# Varying a nanobody against an archaeal FeoA-like protein

The surface this nanobody covers is largely hydrophobic: methionines, leucines and a tryptophan, bordered by proline-containing loops and a lysine. It belongs to an archaeal ferrous iron transporter FeoA-like domain-containing protein.

Target sequence: MLMPLAMLPPCRRAFVKNILGGRGLIRRLTELGFTPDAEVHVFKSSPGPILVSVRGSRVAIGWGVAMKILVEVVE

Starting nanobody: QWQLVESGGGLVQAGGSLRLSCTASGFLSLIPVIGWYRQTAGNEREWVAFIQSDGDIVYADSVKGRFTISRDNAKNTVYLQMNSLKPEDTAVYYCAAKSYYDRYPSWGQGTPVTVSS

Modelled complex:
């Protein structure tokens, strides 16, 4: 099931499928490790930024950015 | 957990239009991301469109240029204006939202849309 990363429950494994945005955003997120088929999961979601793991590294991203990262959820 | 209620589904001829509504039980300002999925018979749900609290919008490629998502915070309602409808748009449409405070997204019960040729 494809969904925005912003919608990913914290207990689910997912893989990056696409980044929805302009070239600058795509380049920025790719540099942070959001590349095709990169494994991601959410550690914490709260009024502040969303804390995620991508390729084993922790990254804090905003809700708007997380809406533009499409992931495929397994299981 | 938020309650989401969809409405506006129905039967429409190809080329026609429908407007779906999704009303939240709380303030939309507390919902950073809200939008729509749809599900055709025998398939997984697919995302359609999402809108952020600051007004940023994303659309699936299959609906770009035909569907428009909008929000009215005063009415706690998100709209999906569906124009130039095709038989392929026939599905149950689900509203979905992720609030700042809940760990899991909320889903509505769905509103069926049928587009006849």
């Amino acid at each position: 099931m494809l969904m925005p990363l912003a919608m990913l429950p914290p207990c689910r494994r997912a893989f990056v499928k696409n980044i929805l945005g302009g070239r600058g955003l795509i380049r920025r997120l790719t540099e942070l490790g959001f590349t095709p088929d990169a494994e991601v999961h959410v550690f914490k979601s709260s009024p502040g930024p969303i804390l995620v793991s991508v390729r084993g590294s922790r990254v804090a991203i905003g809700w708007g950015v997380a809406m533009k990262i499409l992931v495929e959820v397994v299981e | 957990q938020w309650q989401l209620v969809e409405s506006g589904g129905g039967l429409v001829q190809a080329g026609g239009s429908l407007r779906l509504s999704c009303t939240a039980s709380g303030f939309l300002s507390l919902i950073p991301v809200i939008g729509w999925y749809r599900q055709t018979a025998g398939n997984e749900r697919e995302w359609v469109a999402f809108i952020q609290s600051d007004g940023d919008i994303v659309y699936a490629d299959s609906v770009k240029g035909r569907f428009t998502i909008s929000r009215d915070n005063a009415k706690n309602t998100v709209y999906l204006q569906m124009n130039s409808l095709k038989p392929e748009d026939t599905a149950v449409y689900y509203c979905a939202a992720k609030s700042y405070y809940d760990r899991y997204p909320s889903w509505g019960q769905g509103t069926p849309v049928t587009v006849s040729s």

Numbering runs sequentially along each chain and follows no antibody scheme. Every structure and outcome here is computed, and none rests on a binding measurement.

## Glutamate in place of Ala97

The binder's Ala97, at the base of the CDR3 loop, grazes target Met7. What does glutamate do here? The replacement is predicted to be neutral, and the starting design stays. Glu97 makes the same marginal contact.

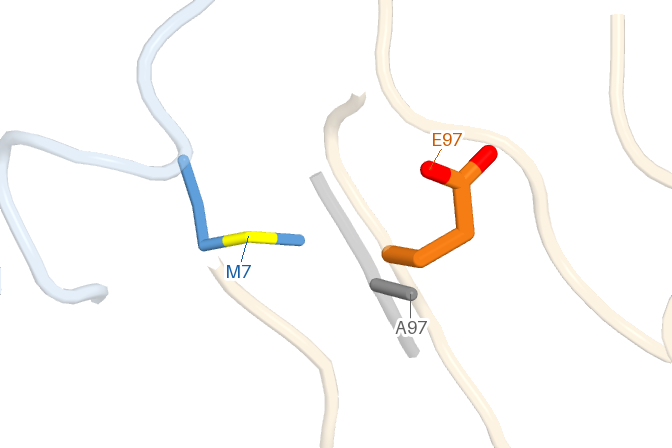
Glutamate (orange) in place of the binder's Ala97 (gray), beside target Met7 (blue). In every panel, a dashed line is a polar contact in that particular model; the text counts only contacts that most of the models share.

## Tryptophan in place of Tyr104

Tyr104 in CDR3 rests against target Pro9 and Pro10. Does a bigger ring matter? Predicted affinity hardly moves. Trp104 keeps Pro9 and trades Pro10 for target Arg12, while contacts gained and lost elsewhere may cancel.

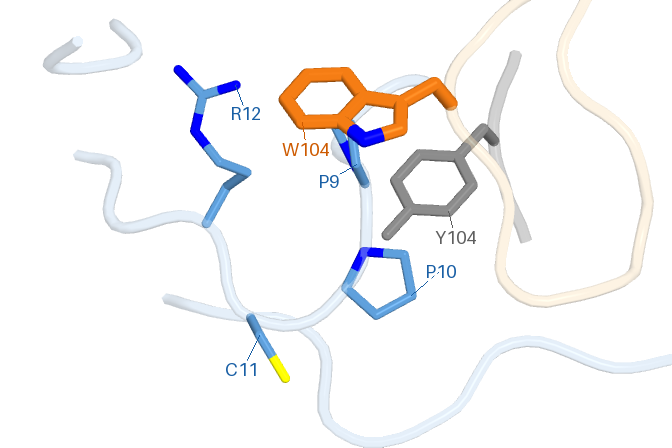
Tryptophan in place of Tyr104, with target Pro9, Pro10 and Arg12.

## Lysine in place of Val58

Val58 in CDR2 touches target Leu20 and Met67. How does lysine fare? The modelled interaction gets weaker, and the binder cannot be placed reliably. A charge probably sits poorly between these hydrophobic side chains.

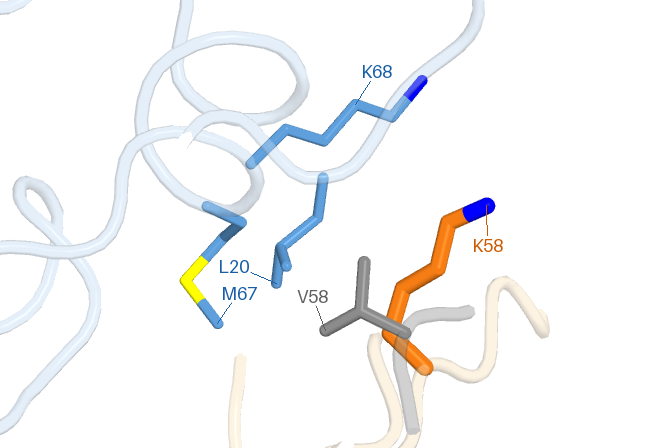
Lysine in place of Val58, with target Leu20, Met67 and Lys68.

## Leucine in place of Tyr104

What if leucine replaces the binder's Tyr104 against target Pro9 and Pro10? The calculation is indifferent. Leu104 retains only Pro9, suggesting that an aromatic ring is optional here.

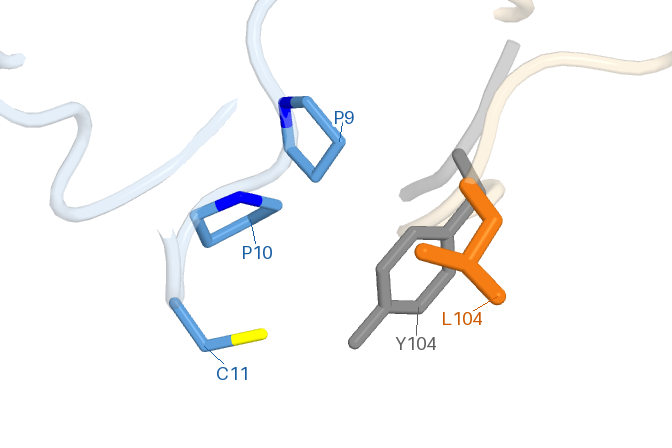
Leucine in place of Tyr104, with target Pro9 and Pro10.

## Tyrosine in place of Phe50

Phe50 in CDR2 nestles among target Pro4, Met7 and Met67. What does tyrosine's extra hydroxyl do? It is predicted to be deleterious. The binding geometry becomes uncertain, but burying a polar group in this greasy patch is a plausible cost.

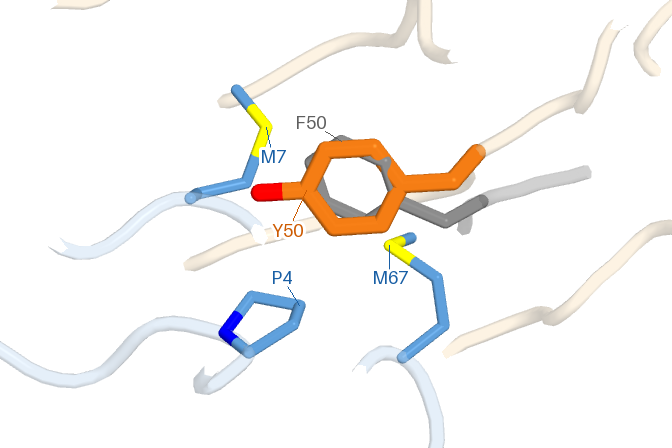
Tyrosine in place of Phe50, with target Pro4, Met7 and Met67.

## Arginine in place of Tyr100, lysine in place of Tyr104

In CDR3, Tyr100 meets target Pro47 and Trp63, while Tyr104 meets Pro9 and Pro10. Can positive side chains do these jobs? Predicted affinity decreases, with no dependable arrangement to inspect. Flexible, charged chains may cover these rings poorly, though neither replacement is tested alone.

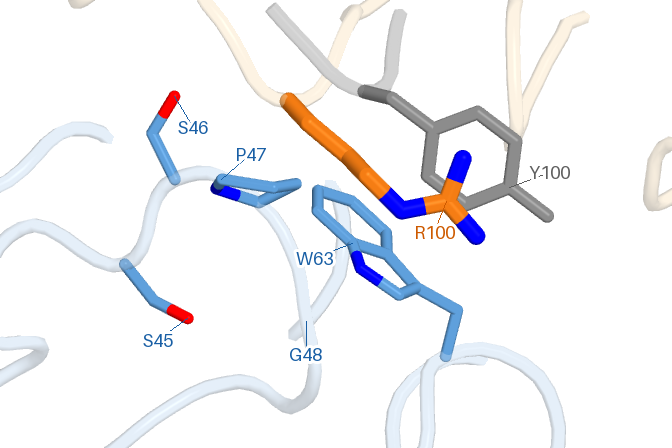
Arginine in place of Tyr100, with target Pro47 and Trp63.

## Isoleucine in place of Val58

How do target Leu20 and Met67 respond when their partner, the binder's Val58, grows by one carbon? The modelled interaction gets stronger, making this candidate the best design so far. Ile58 touches the same residues and probably fills the space more snugly, without lysine's charge.

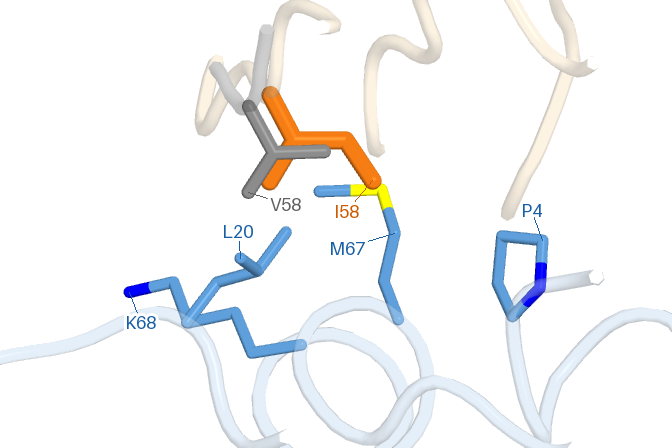
Isoleucine in place of Val58, with target Leu20 and Met67.

## Alanine in place of Ile57

Next door in CDR2, Ile57 only brushes target Met67. What comes of trimming it to alanine? Predicted affinity increases, and Ala57 is carried forward with Ile58. Its contact remains just as faint, so the contacts do not explain the gain.

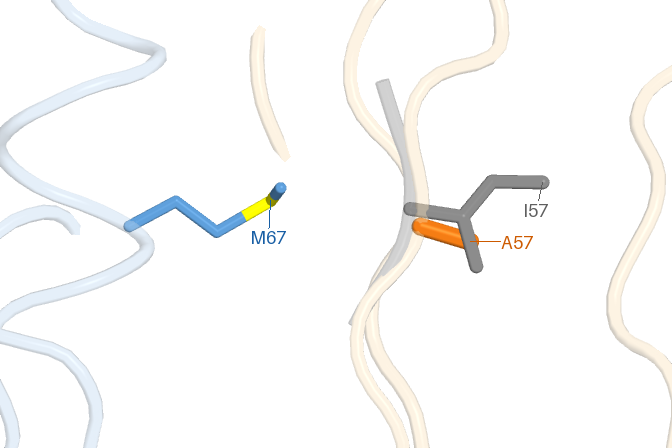
Alanine in place of Ile57, with target Met67.

## Asparagine in place of Arg103

Arg103 in CDR3 leans on target Pro10. Does a shorter, uncharged residue change things? The predicted effect is neutral, so arginine stays. Asn103 keeps Pro10, reaches target Lys44 and hydrogen-bonds to the backbone of target Ser45. Losses elsewhere may offset this: the binder's Lys98 leaves target Trp63, and its Tyr104 leaves Pro10.

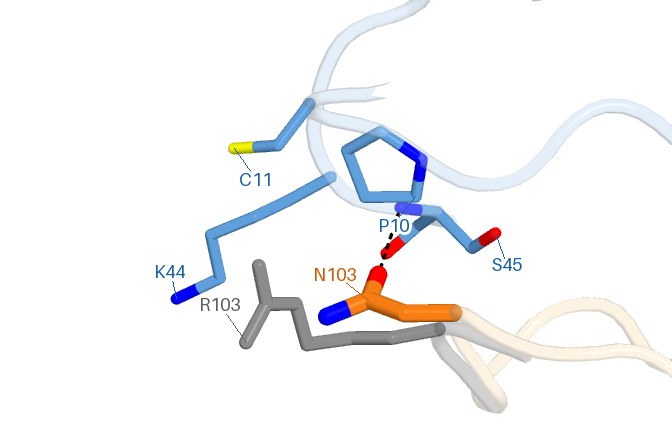
Asparagine in place of Arg103, with target Pro10, Lys44 and Ser45.

## Isoleucine in place of Val33, arginine in place of Lys98

Val33 in CDR1 contacts target Ala6, Met7 and Met67. Lys98 in CDR3 lies along target Met7 and Trp63 and hydrogen-bonds to Ser45. What if both grow? The modelled interaction is about as strong as before, and neither replacement is kept. Ile33 adds Trp63, and Arg98 adds hydrogen bonds to the target backbone at Ala6 and Leu8. Such bonds may merely repay the cost of displacing water.

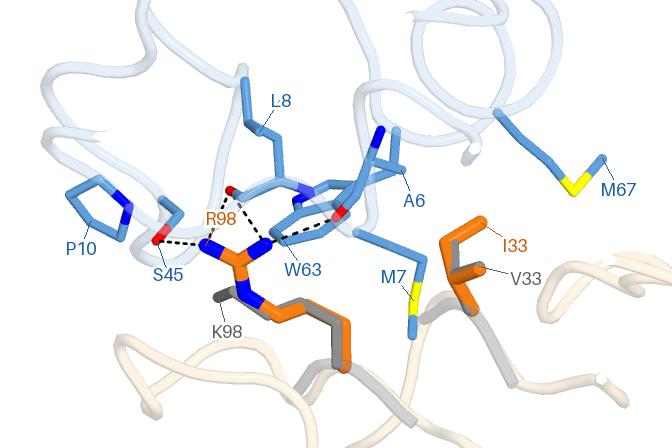
Isoleucine in place of Val33 and arginine in place of Lys98, with target Ala6, Met7, Leu8 and Trp63.

## Valine in place of Ala97, lysine in place of Arg103

The binder's Ala97 skims target Met7, and its Arg103 touches target Pro10. How do two conservative replacements combine? Predicted affinity decreases sharply. Both positions keep their contacts, but the binder's Lys98 loses its hydrogen bond to target Ser45, and its Tyr104 loses Pro10. The pair may shift CDR3, though the blame cannot be divided.

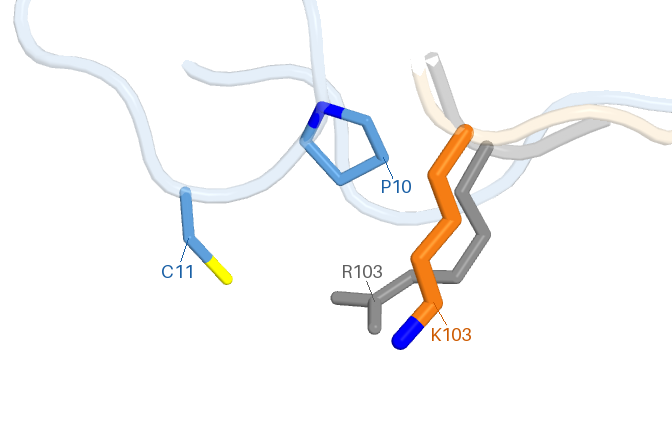
Lysine in place of Arg103, with target Pro10 and Cys11.

## Tyrosine in place of Phe50, tryptophan in place of Tyr104

The binder's Phe50 faces target Pro4, Met7 and Met67, and its Tyr104 faces Pro9 and Pro10. What happens when both rings change? The candidate is strongly disfavored by the calculation. Tyr50 keeps its neighbors, while Trp104 holds only Pro9. The earlier single replacements point to Tyr50 as the likelier cause, perhaps through a buried hydroxyl.

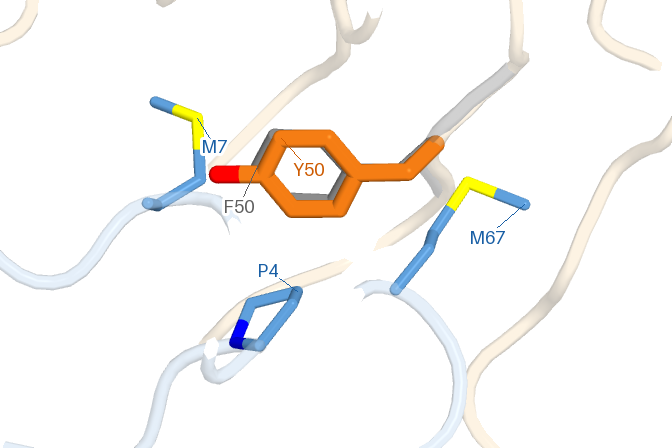
Tyrosine in place of Phe50, beside target Pro4, Met7 and Met67.

## Proline in place of Phe50, valine in place of Tyr100

In the best design so far, Tyr100 covers target Ser46, Pro47 and Trp63, and Phe50 covers target Pro4, Met7 and Met67. Will smaller hydrophobic residues serve? The modelled interaction gets much weaker. Despite new contacts elsewhere, Pro50 loses Met7 and Val100 loses Ser46. They probably leave gaps, and proline may also distort its strand.

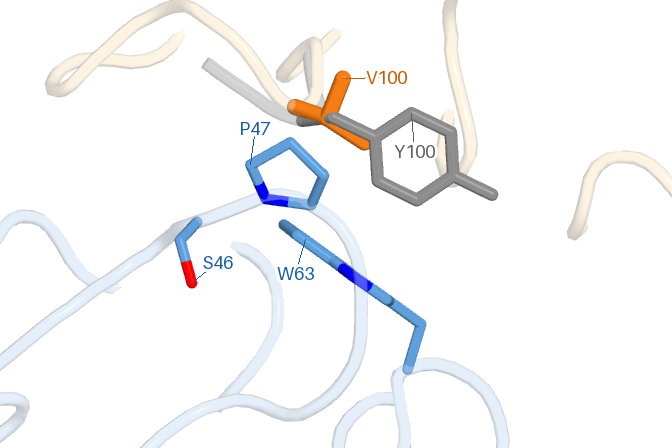
Valine in place of Tyr100, with target Ser46, Pro47 and Trp63.

## Tyrosine in place of Ser99

Ser99 in CDR3 makes glancing contact with target Trp63. What does an aromatic ring bring? The replacement is predicted to be deleterious. Tyr99 finds no consistent partner on the target, so its bulk may instead disturb the loop.

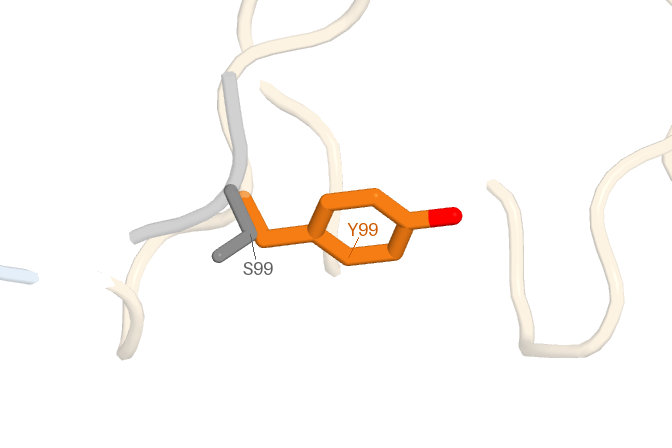
Tyrosine in place of Ser99, with no target residue close enough to draw.

## Arginine in place of both Phe50 and Tyr100

Can arginine stand in for the binder's Phe50 against target Pro4, Met7 and Met67, and for its Tyr100 against Ser46, Pro47 and Trp63? Predicted affinity decreases steeply, and the model settles on no trustworthy complex. Putting charges against two mostly nonpolar patches is the likely problem.

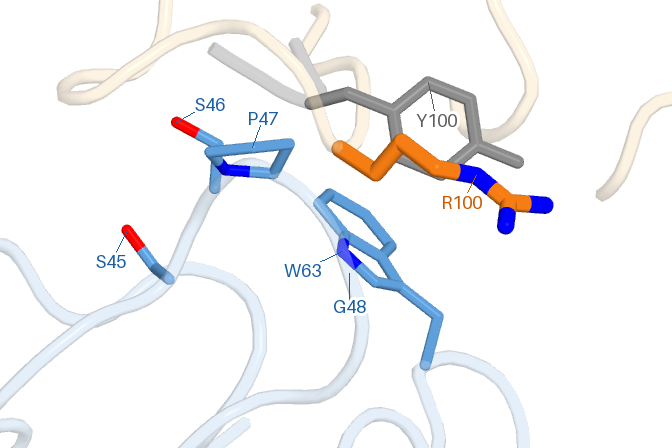
Arginine in place of Tyr100, beside target Ser46, Pro47 and Trp63.

## Isoleucine in place of Val33, aspartate in place of Gln52

The binder's Val33 touches target Ala6, Met7 and Met67, and Gln52 in CDR2 also meets Met67. How does this pairing fare? It is favored by the calculation, and both replacements are kept. Ile33 adds target Trp63 and Asp52 adds target Gly64, although the binder's Tyr104 loses target Pro10. A closer fit along this target helix may be responsible. Ile33 appeared earlier in a neutral pair, but neither replacement is tested alone, so the credit goes to the combination.

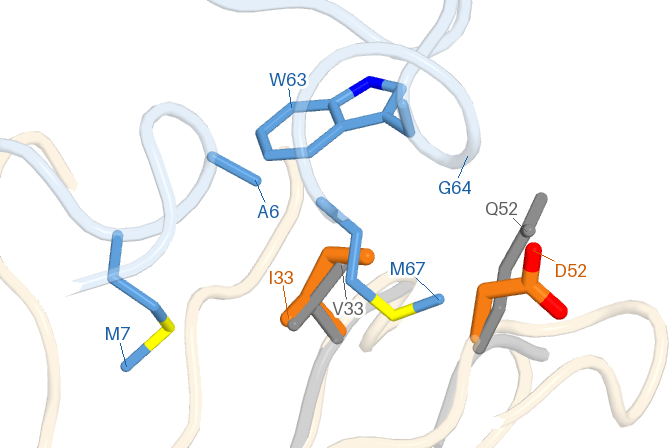
Isoleucine in place of Val33 and aspartate in place of Gln52, with target Met7, Trp63, Gly64 and Met67.

## What this target wants from a binder

The best design overall carries Ile33, Asp52, Ala57 and Ile58. The calculation favors it far above the start, with moderate confidence in its interface.

Final nanobody: QWQLVESGGGLVQAGGSLRLSCTASGFLSLIPIIGWYRQTAGNEREWVAFIDSDGDAIYADSVKGRFTISRDNAKNTVYLQMNSLKPEDTAVYYCAAKSYYDRYPSWGQGTPVTVSS

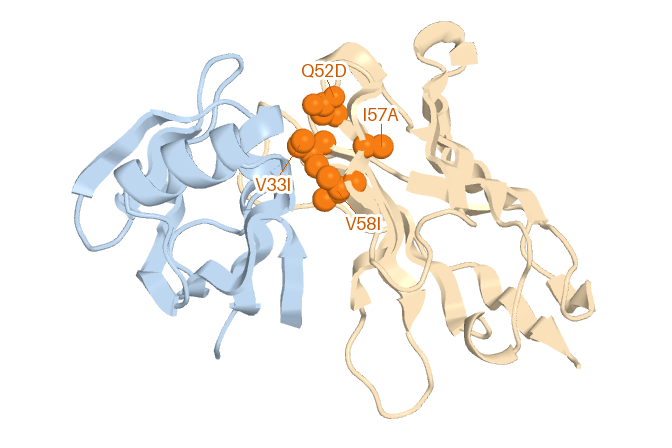
The final complex, with the target pale blue, the binder pale orange and side chains that differ from the start as orange spheres.

The predictions favor a hydrophobic center on the binder: phenylalanine at 50 against target Pro4, Met7 and Met67, and isoleucine at 58 against Leu20 and Met67. They also favor alanine at 57, and Ile33 together with Asp52 along the target helix bearing Trp63.

Around that center, the binder keeps Tyr100 over target Pro47 and Trp63, and Lys98 hydrogen-bonded to target Ser45. Its Trp47 meets target leucines and its Asp56 forms a salt bridge with target Lys68, though neither is varied. Binder position 104 is more forgiving, accepting tyrosine, tryptophan or leucine.

The predictions argue against a hydroxyl at binder position 50, lysine at 58 and tyrosine at 99. They also disfavor Val97 paired with Lys103, and every tested combination that removes the ring at 50 or 100. Well-fitted nonpolar side chains at the center appear to matter more than extra hydrogen bonds around it.